Binding preferences of a nanobody against a DUF4189 domain-containing protein

The target, a DUF4189 domain-containing protein from Alphaproteobacteria: MLRILQTAIVSMALLAGTAMAQSAPQYWVTYAHDTKTGAWGLGWGKTDRQATINDALSRCAKPGCKSGDVTLARCIAAAQGTQGGPWFAAGNDANTAQGHAMRFCRNGGAGSTCEVQAVRCGG

The starting binder, a 117-residue nanobody: EVQLVESGGGLVQPGGSLTLSCAASGFTFSSYPMAWYRQAPGKKRELVAFIFLNGGTDYMDSVKGRFTISRDNAKNSVYLQMNSLRAEDTAVYYCAAMRGYFMPDSWGQGTLVTVSS

In silico complex, binder last:
């Protein structure tokens, strides 16, 4: 991961000065995953950390679902192939998030079988 | 139980080199991508480098060309070779096993790297 944006709120002040930019809430993203059943879910578009976790868990919807920690980002994506997934990634736009998720998937054992399964963005 | 034990930190002069090690146990090491994170005083913990199952790597921009992550599945270990060290590299370094977007389940206690002239 070469983007500092997952941890860098400071950059938003510079971007907020553009004529097309509007003040957007700081969004959290996360995932939930149940390794036994393979169920997963995403949480996105919320400004509260626990609400984001609960969103991901509710979408994963299995007793064994466990969430990751939350990350400050507008978008989150999931990618999966025939084995080794799902893999998740955040980004400040949809293309970045899905590109990173696909990179995790391709390098996680599934190679050319990887496909984006979801991309979700706040705002 | 998952354990990640970092070592190899210390005091080093700017321009110097240091190798960090992380010994892992309690899970199937070869089945997880591994990462190094760091946390400087007063800063949020940030991702430094990833190494994937297939050996591919990725780095934050500020360390590209200076740091190299590697792994040895036979020793259940991951390494971070740090060259051309700068004062801004001063931090506690943590290794992690990964499943999601830079959100590991477990951390060690970390190893301190101090770069000072």
């Amino acid at each position: 991961m070469l983007r500092i944006l997952q941890t860098a709120i400071v950059s938003m002040a510079l971007l907020a000065g553009t004529a097309m930019a509007q003040s957007a809430p700081q969004y959290w993203v996360t995932y939930a995953h149940d390794t036994k059943t393979g169920a997963w879910g995403l949480g996105w578009g919320k400004t509260d950390r626990q609400a984001t976790i609960n969103d991901a868990l509710s979408r994963c919807a299995k007793p064994g679902c466990k969430s990751g920690d939350v990350t400050l980002a507008r978008c989150i994506a999931a990618a999966q192939g025939t084995q080794g997934g799902p893999w998740f990634a955040a980004g400040n736009d949809a293309n970045t998030a899905q590109g990173h998720a696909m990179r995790f998937c391709r390098n996680g054992g599934a190679g050319s079988t990887c496909e984006v399964q979801a991309v979700r963005c706040g705002g | 139980e998952v354990q990640l034990v970092e070592s190899g930190g210390g005091l080093v002069q700017p321009g110097g080199s240091l190798t960090l090690s992380c010994a892992a146990s309690g899970f199937t090491f070869s089945s997880y991508p591994m990462a190094w994170y760091r946390q400087a005083p007063g800063k949020k913990r940030e991702l430094v480098a990833f190494i994937f199952l297939n050996g591919g790597t990725d780095y934050m921009d500020s360390v590209k060309g200076r740091f190299t992550i590697s792994r040895d599945n036979a020793k259940n270990s991951v390494y971070l070779q740090m060259n051309s060290l700068r004062a801004e590299d001063t931090a506690v370094y943590y290794c992690a096993a990964m499943r999601g977007y830079f959100m590991p389940d477990s951390w060690g206690q970390g190893t301190l790297v101090t770069v000072s002239s």

The site spans target strands carrying Tyr31 and Trp87 to Ala89, and a helix carrying Arg103, Phe104, Asn107 and Gly108. The binder's CDR1 and CDR3 loops start against the strands, and CDR2 against the helix. Numbering is sequential along each chain, with no antibody scheme. Every structure and outcome here is computed, and nothing is measured in a lab. Each variant is compared with its parent, the best design so far.

For the phenylalanine 50 to glutamate variant, predicted affinity falls relative to the parent. This CDR2 ring rests on target Phe104, and with glutamate the binder has no reliable modelled position. A charge probably suits that aromatic surface poorly.

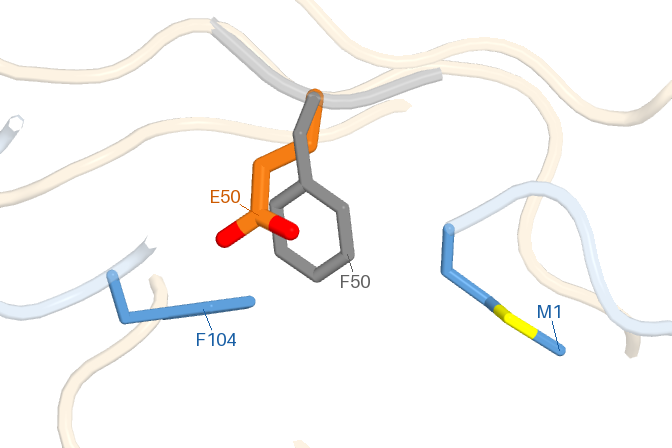
Phenylalanine 50 to glutamate, overlaid on the parent near target Phe104, with the old side chain gray, the new one orange and target residues blue. These views use one predicted model apiece and draw its polar contacts as dashes; the text follows the consensus of the predictions, so the two can differ.

With aspartate 58 to glutamate and aspartate 105 to tyrosine, the binder is predicted to hold the target more firmly. Either acid at CDR2 position 58 forms a salt bridge with target Arg103. In CDR3, Asp105 has no lasting contact, while the tyrosine grazes target Tyr31 and Lys66. The binder shifts, and its Arg99 gains hydrogen bonds to the backbone of target Gly85 and Pro86. This comparison cannot separate the mutations, and both are carried forward.

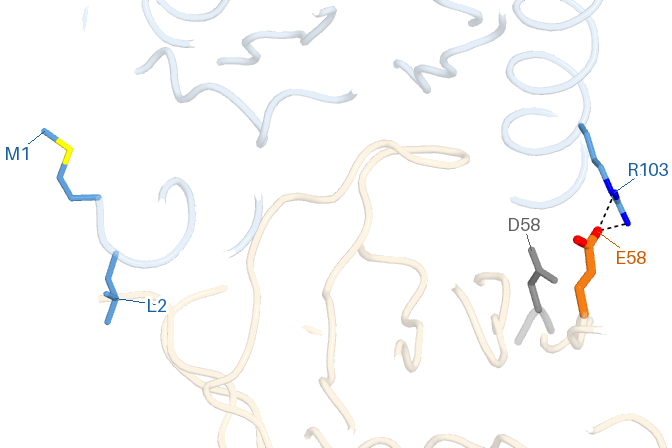
Aspartate 58 to glutamate beside target Arg103.

With methionine 103 to glutamate, the binder's computed affinity falls sharply. This CDR3 methionine lies against target Tyr31, Ile76, Phe88 and Ala89, and the variant cannot be placed with confidence. Burying a carboxylate in that largely nonpolar patch is probably costly.

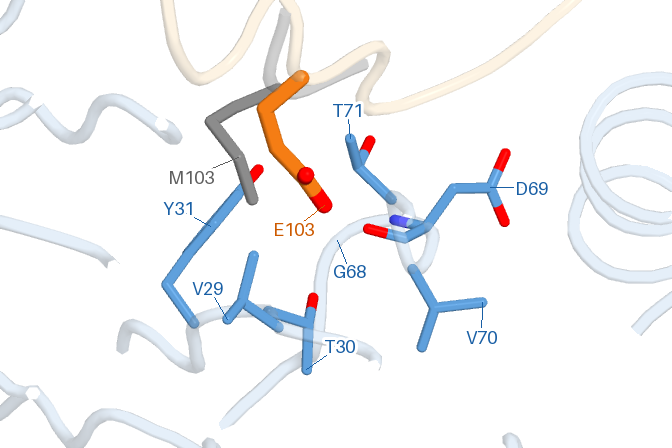
Methionine 103 to glutamate, overlaid on the parent near target Val29, Tyr31 and Asp69.

The short version for phenylalanine 52 to serine with methionine 103 to proline: much worse predicted binding. In the parent's CDR2, Phe52 covers target Arg103, Phe104 and Asn107. No convincing complex emerges for the variant. Serine removes a ring and proline constrains CDR3, so either could be responsible.

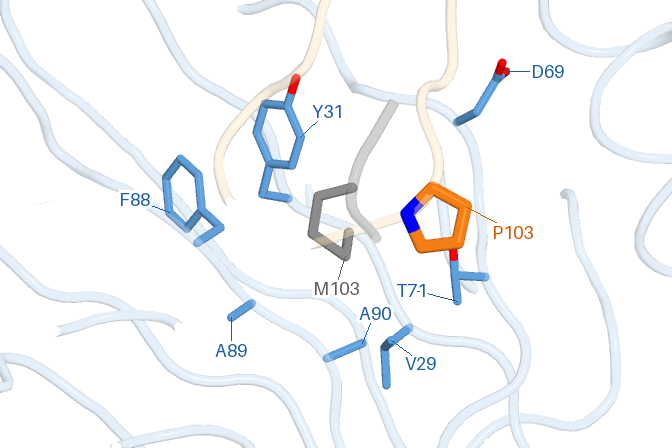
Methionine 103 to proline, overlaid on the parent near target Tyr31, Phe88 and Ala89.

With glutamate 58 back to aspartate, predicted binding holds about steady. The shorter acid loses some packing against target Arg103 but retains the salt bridge, which suggests that the earlier gain comes mainly from binder Tyr105. The parent keeps Glu58.

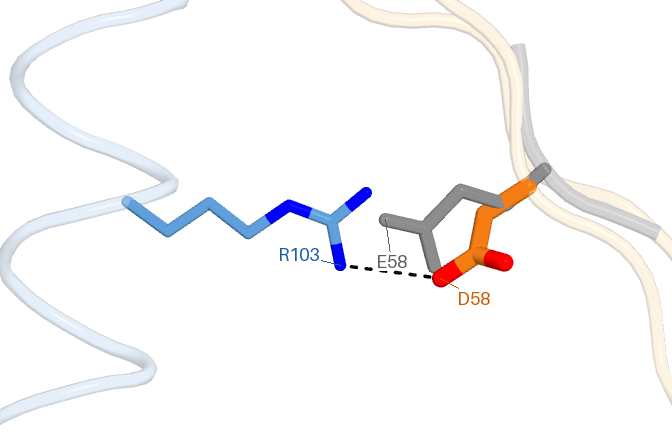
Glutamate 58 to aspartate beside target Arg103.

Introducing glutamate 58 to glutamine and arginine 99 to aspartate greatly lowers expected affinity, and the binding geometry becomes uncertain. The parent's Arg99 lies against target Tyr31 and Phe88 and hydrogen bonds to the backbone of Gly85, Pro86 and Phe88. Aspartate lacks its reach and side-chain donors, while glutamine cannot form the salt bridge to target Arg103. Both losses may contribute.

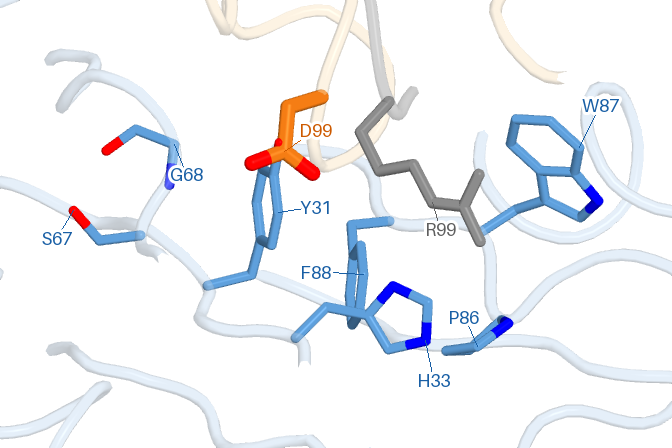
Arginine 99 to aspartate, overlaid on the parent near target Tyr31, Pro86 and Phe88.

For the glycine 100 to arginine variant, modelled affinity drops far below the parent's. This CDR3 glycine only brushes target Trp87, Phe88 and Phe104, yet the variant finds no dependable fit. There may be no room for a long side chain.

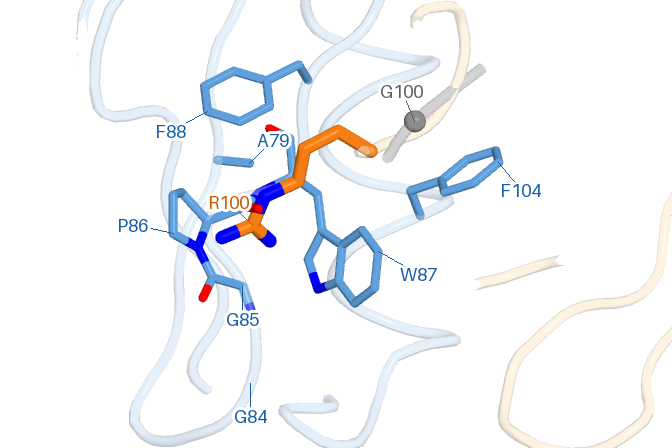
Glycine 100 to arginine, overlaid on the parent near target Trp87, Phe88 and Phe104.

With tyrosine 32 to phenylalanine, the binder is predicted to hold the target much more firmly, and this becomes the parent. The CDR1 tyrosine hardly reaches target Thr35, whereas phenylalanine settles against it. The binder shifts: its Arg99 meets target His33, and its Gly100 backbone and Tyr101 hydrogen bond to target Tyr31 and Arg103, respectively. Backbone partners at target Gly85, Pro86 and Ala90 lose their hydrogen bonds. Removing the hydroxyl seems to let the loops seat differently.

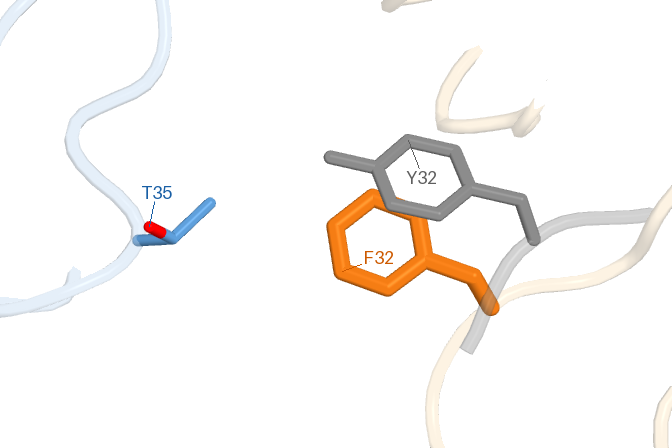
Tyrosine 32 to phenylalanine beside target Thr35.

With proline 33 to isoleucine, the binder's predicted affinity rises, and the mutation is kept. Both CDR1 residues contact target Trp87 and Phe104, but the branched side chain may fit those rings better. Binder Met98 now reaches target Phe104, and binder Trp107, in the framework, gains packing and a hydrogen bond with target Asp69. Binder Asn54 lets go of target Asn107.

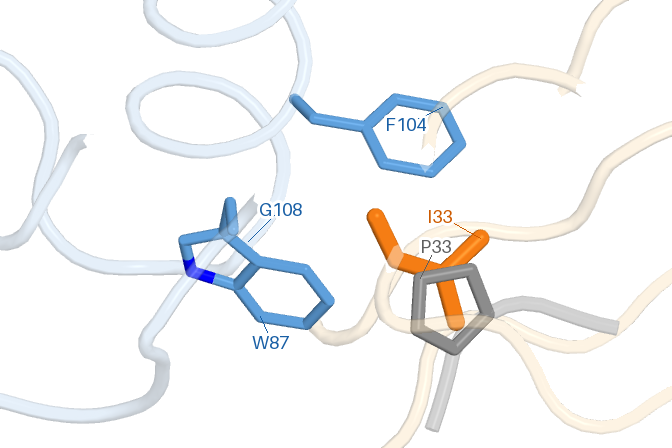
Proline 33 to isoleucine beside target Trp87, Phe104 and Gly108.

In short, phenylalanine 52 to serine with methionine 103 to aspartate is expected to bind far worse. The parent's Phe52 contacts target Phe104 and Asn107, and its Met103 now lies across target Val29, Thr30, Tyr31, Asp69 and Thr71. The variant has no trustworthy placement, plausibly because two hydrophobic contacts turn small and polar at once.

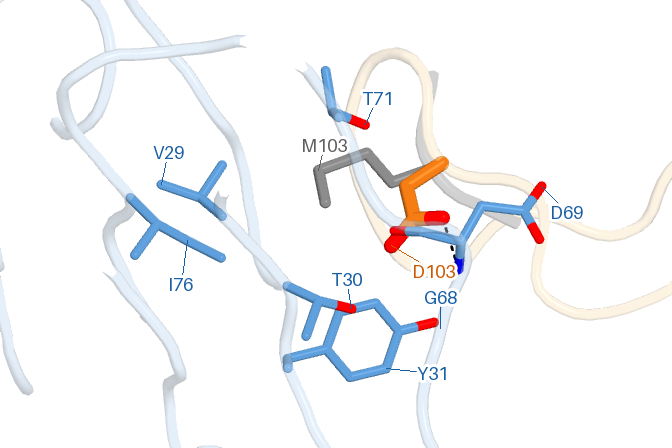
Methionine 103 to aspartate near target Val29, Tyr31 and Asp69.

With isoleucine 33 to phenylalanine and methionine 98 to serine, predicted binding weakens greatly. The new ring keeps target Trp87 and Phe104 and extends to Asn107 and Gly108. Serine gives up methionine's packing on target Phe104 and only skims Trp87, and binder Gly100 loses its bond to target Tyr31. Added bulk, lost packing or both could be unsettling CDR3.

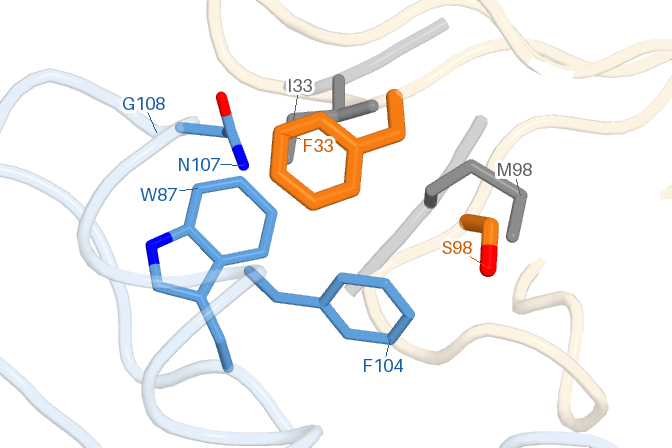
Isoleucine 33 to phenylalanine and methionine 98 to serine near target Trp87 and Phe104.

Introducing glycine 100 to tyrosine sharply lowers computed affinity. Glycine's backbone hydrogen bonds to target Tyr31, while the tyrosine variant yields no well-defined complex. With arginine faring similarly, the likely need is small size or glycine's backbone freedom.

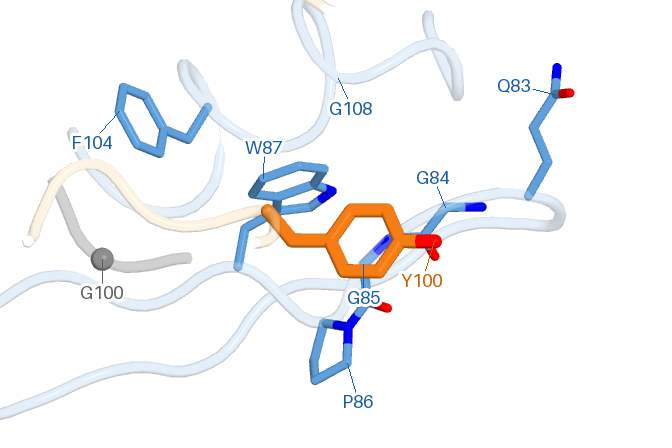
Glycine 100 to tyrosine, overlaid on the parent near target Gly85, Trp87 and Phe104.

For the tyrosine 105 to aspartate variant, predicted affinity falls steeply. The tyrosine now lies against target His33, Thr35 and Lys66 and hydrogen bonds with Tyr31, His33 and Lys66. Aspartate retains only a backbone hydrogen bond to Lys66. A negative charge near that lysine apparently cannot replace the ring.

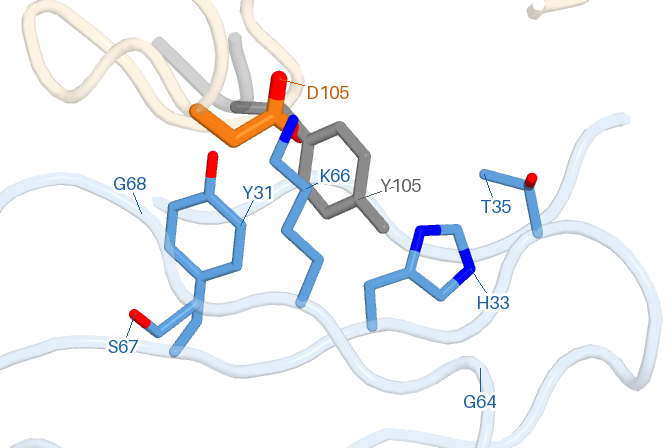
Tyrosine 105 to aspartate near target His33, Thr35 and Lys66.

With isoleucine 33 to asparagine, the binder is modelled as holding the target less firmly. Asparagine keeps target Trp87 but loses Phe104. Binder Asn54 regains target Asn107, while binder Trp107 leaves target Asp69. A polar amide seems a poorer match for the two rings.

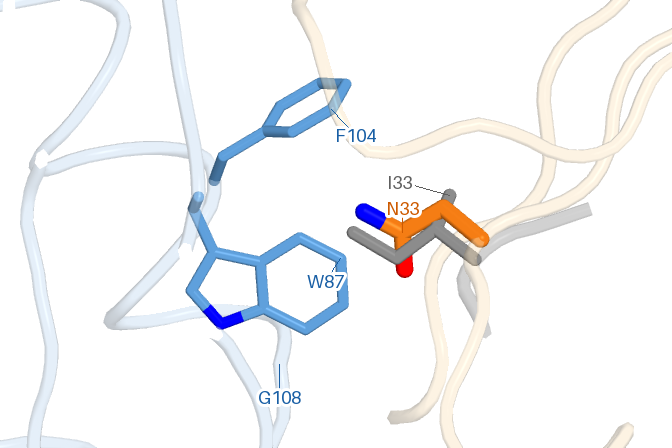
Isoleucine 33 to asparagine near target Trp87 and Phe104.

With arginine 99 to alanine and serine 106 to glutamate, the binder's expected affinity falls. Alanine preserves the contact with target Tyr31 and the backbone pairing with Phe88, but loses arginine's contacts with His33, Gly85 and Trp87. Glutamate turns a faint contact with target Lys66 into a salt bridge. That may be too little compensation, though neither mutation is tested alone.

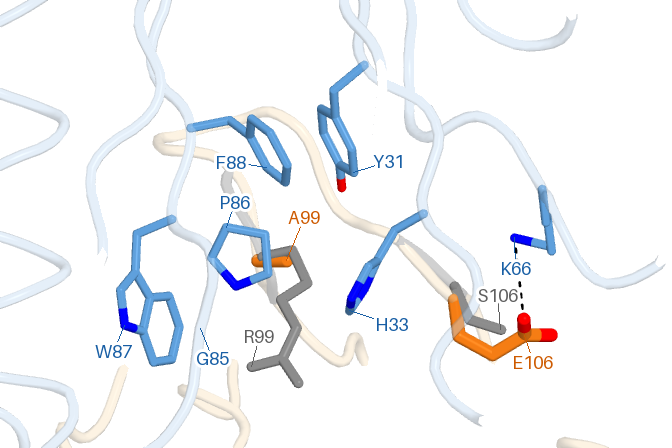
Arginine 99 to alanine and serine 106 to glutamate near target His33, Lys66 and Phe88.

In brief, phenylalanine 32 to glutamate gives worse predicted binding. Packing on target Thr35 dwindles to a light touch, and the backbones of binder Pro104 and Tyr105 lose their bonds to target Tyr31. Since tyrosine also trails phenylalanine, this position appears to prefer a wholly nonpolar side chain.

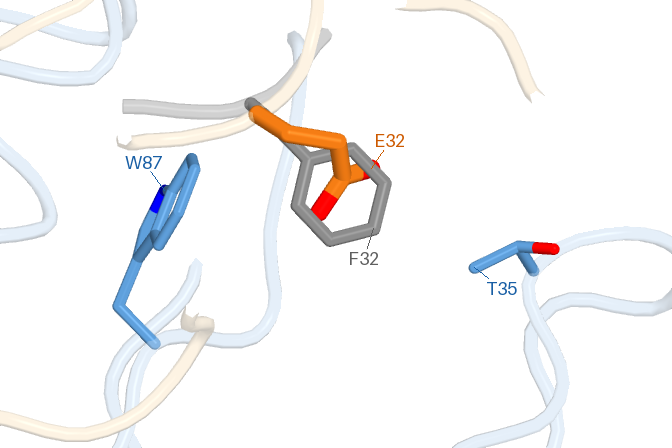
Phenylalanine 32 to glutamate near target Thr35 and Trp87.

With methionine 103 to proline alone, modelled binding weakens greatly. Of methionine's target partners, proline keeps only Asp69, and the backbone hydrogen bond to Tyr31 disappears. Proline is short, rigid and has no backbone NH. Taken with the acidic replacements, this suggests a need for a long, flexible hydrophobic side chain.

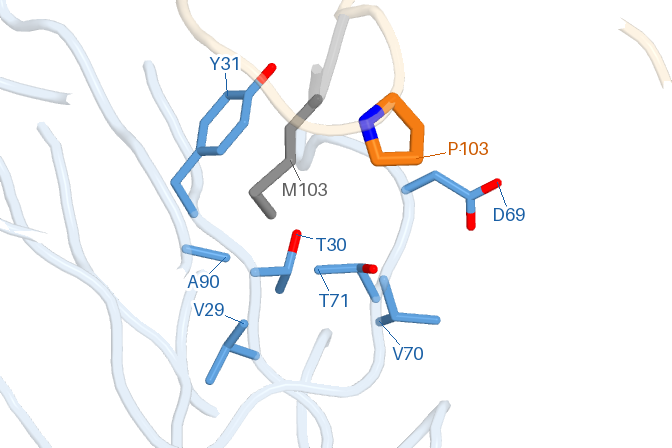
Methionine 103 to proline near target Val29, Tyr31 and Asp69.

The best design overall combines tyrosine 32 to phenylalanine, proline 33 to isoleucine, aspartate 58 to glutamate and aspartate 105 to tyrosine. It is predicted to bind far better than the start, with a confidently modelled interface.

Its sequence: EVQLVESGGGLVQPGGSLTLSCAASGFTFSSFIMAWYRQAPGKKRELVAFIFLNGGTEYMDSVKGRFTISRDNAKNSVYLQMNSLRAEDTAVYYCAAMRGYFMPYSWGQGTLVTVSS

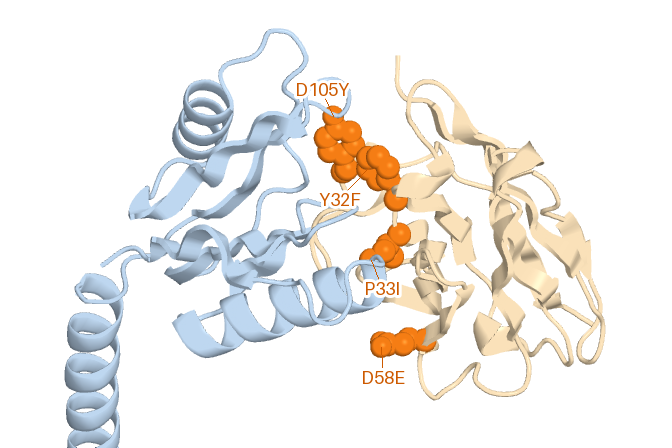
The final complex, with the target pale blue, the binder pale orange and side chains that differ from the start as orange spheres.

The predictions favor a binder whose CDR3 lies along the target's strands. That means a long, hydrogen-bonding arginine at 99, glycine at 100, methionine at 103 against target Val29 to Tyr31, and tyrosine at 105 against target His33, Thr35 and Lys66. Around this they favor nonpolar packing: binder Phe32 on target Thr35, binder Ile33 on target Trp87 and Phe104, and binder Phe50 on that same Phe104. Binder Phe52 and Met98 join this patch, though they are changed only alongside other mutations. Either acid at 58 serves target Arg103.

The predictions disfavor acids at binder positions 32, 50, 103 and 105, a polar amide at 33, bulk at 100 and proline at 103.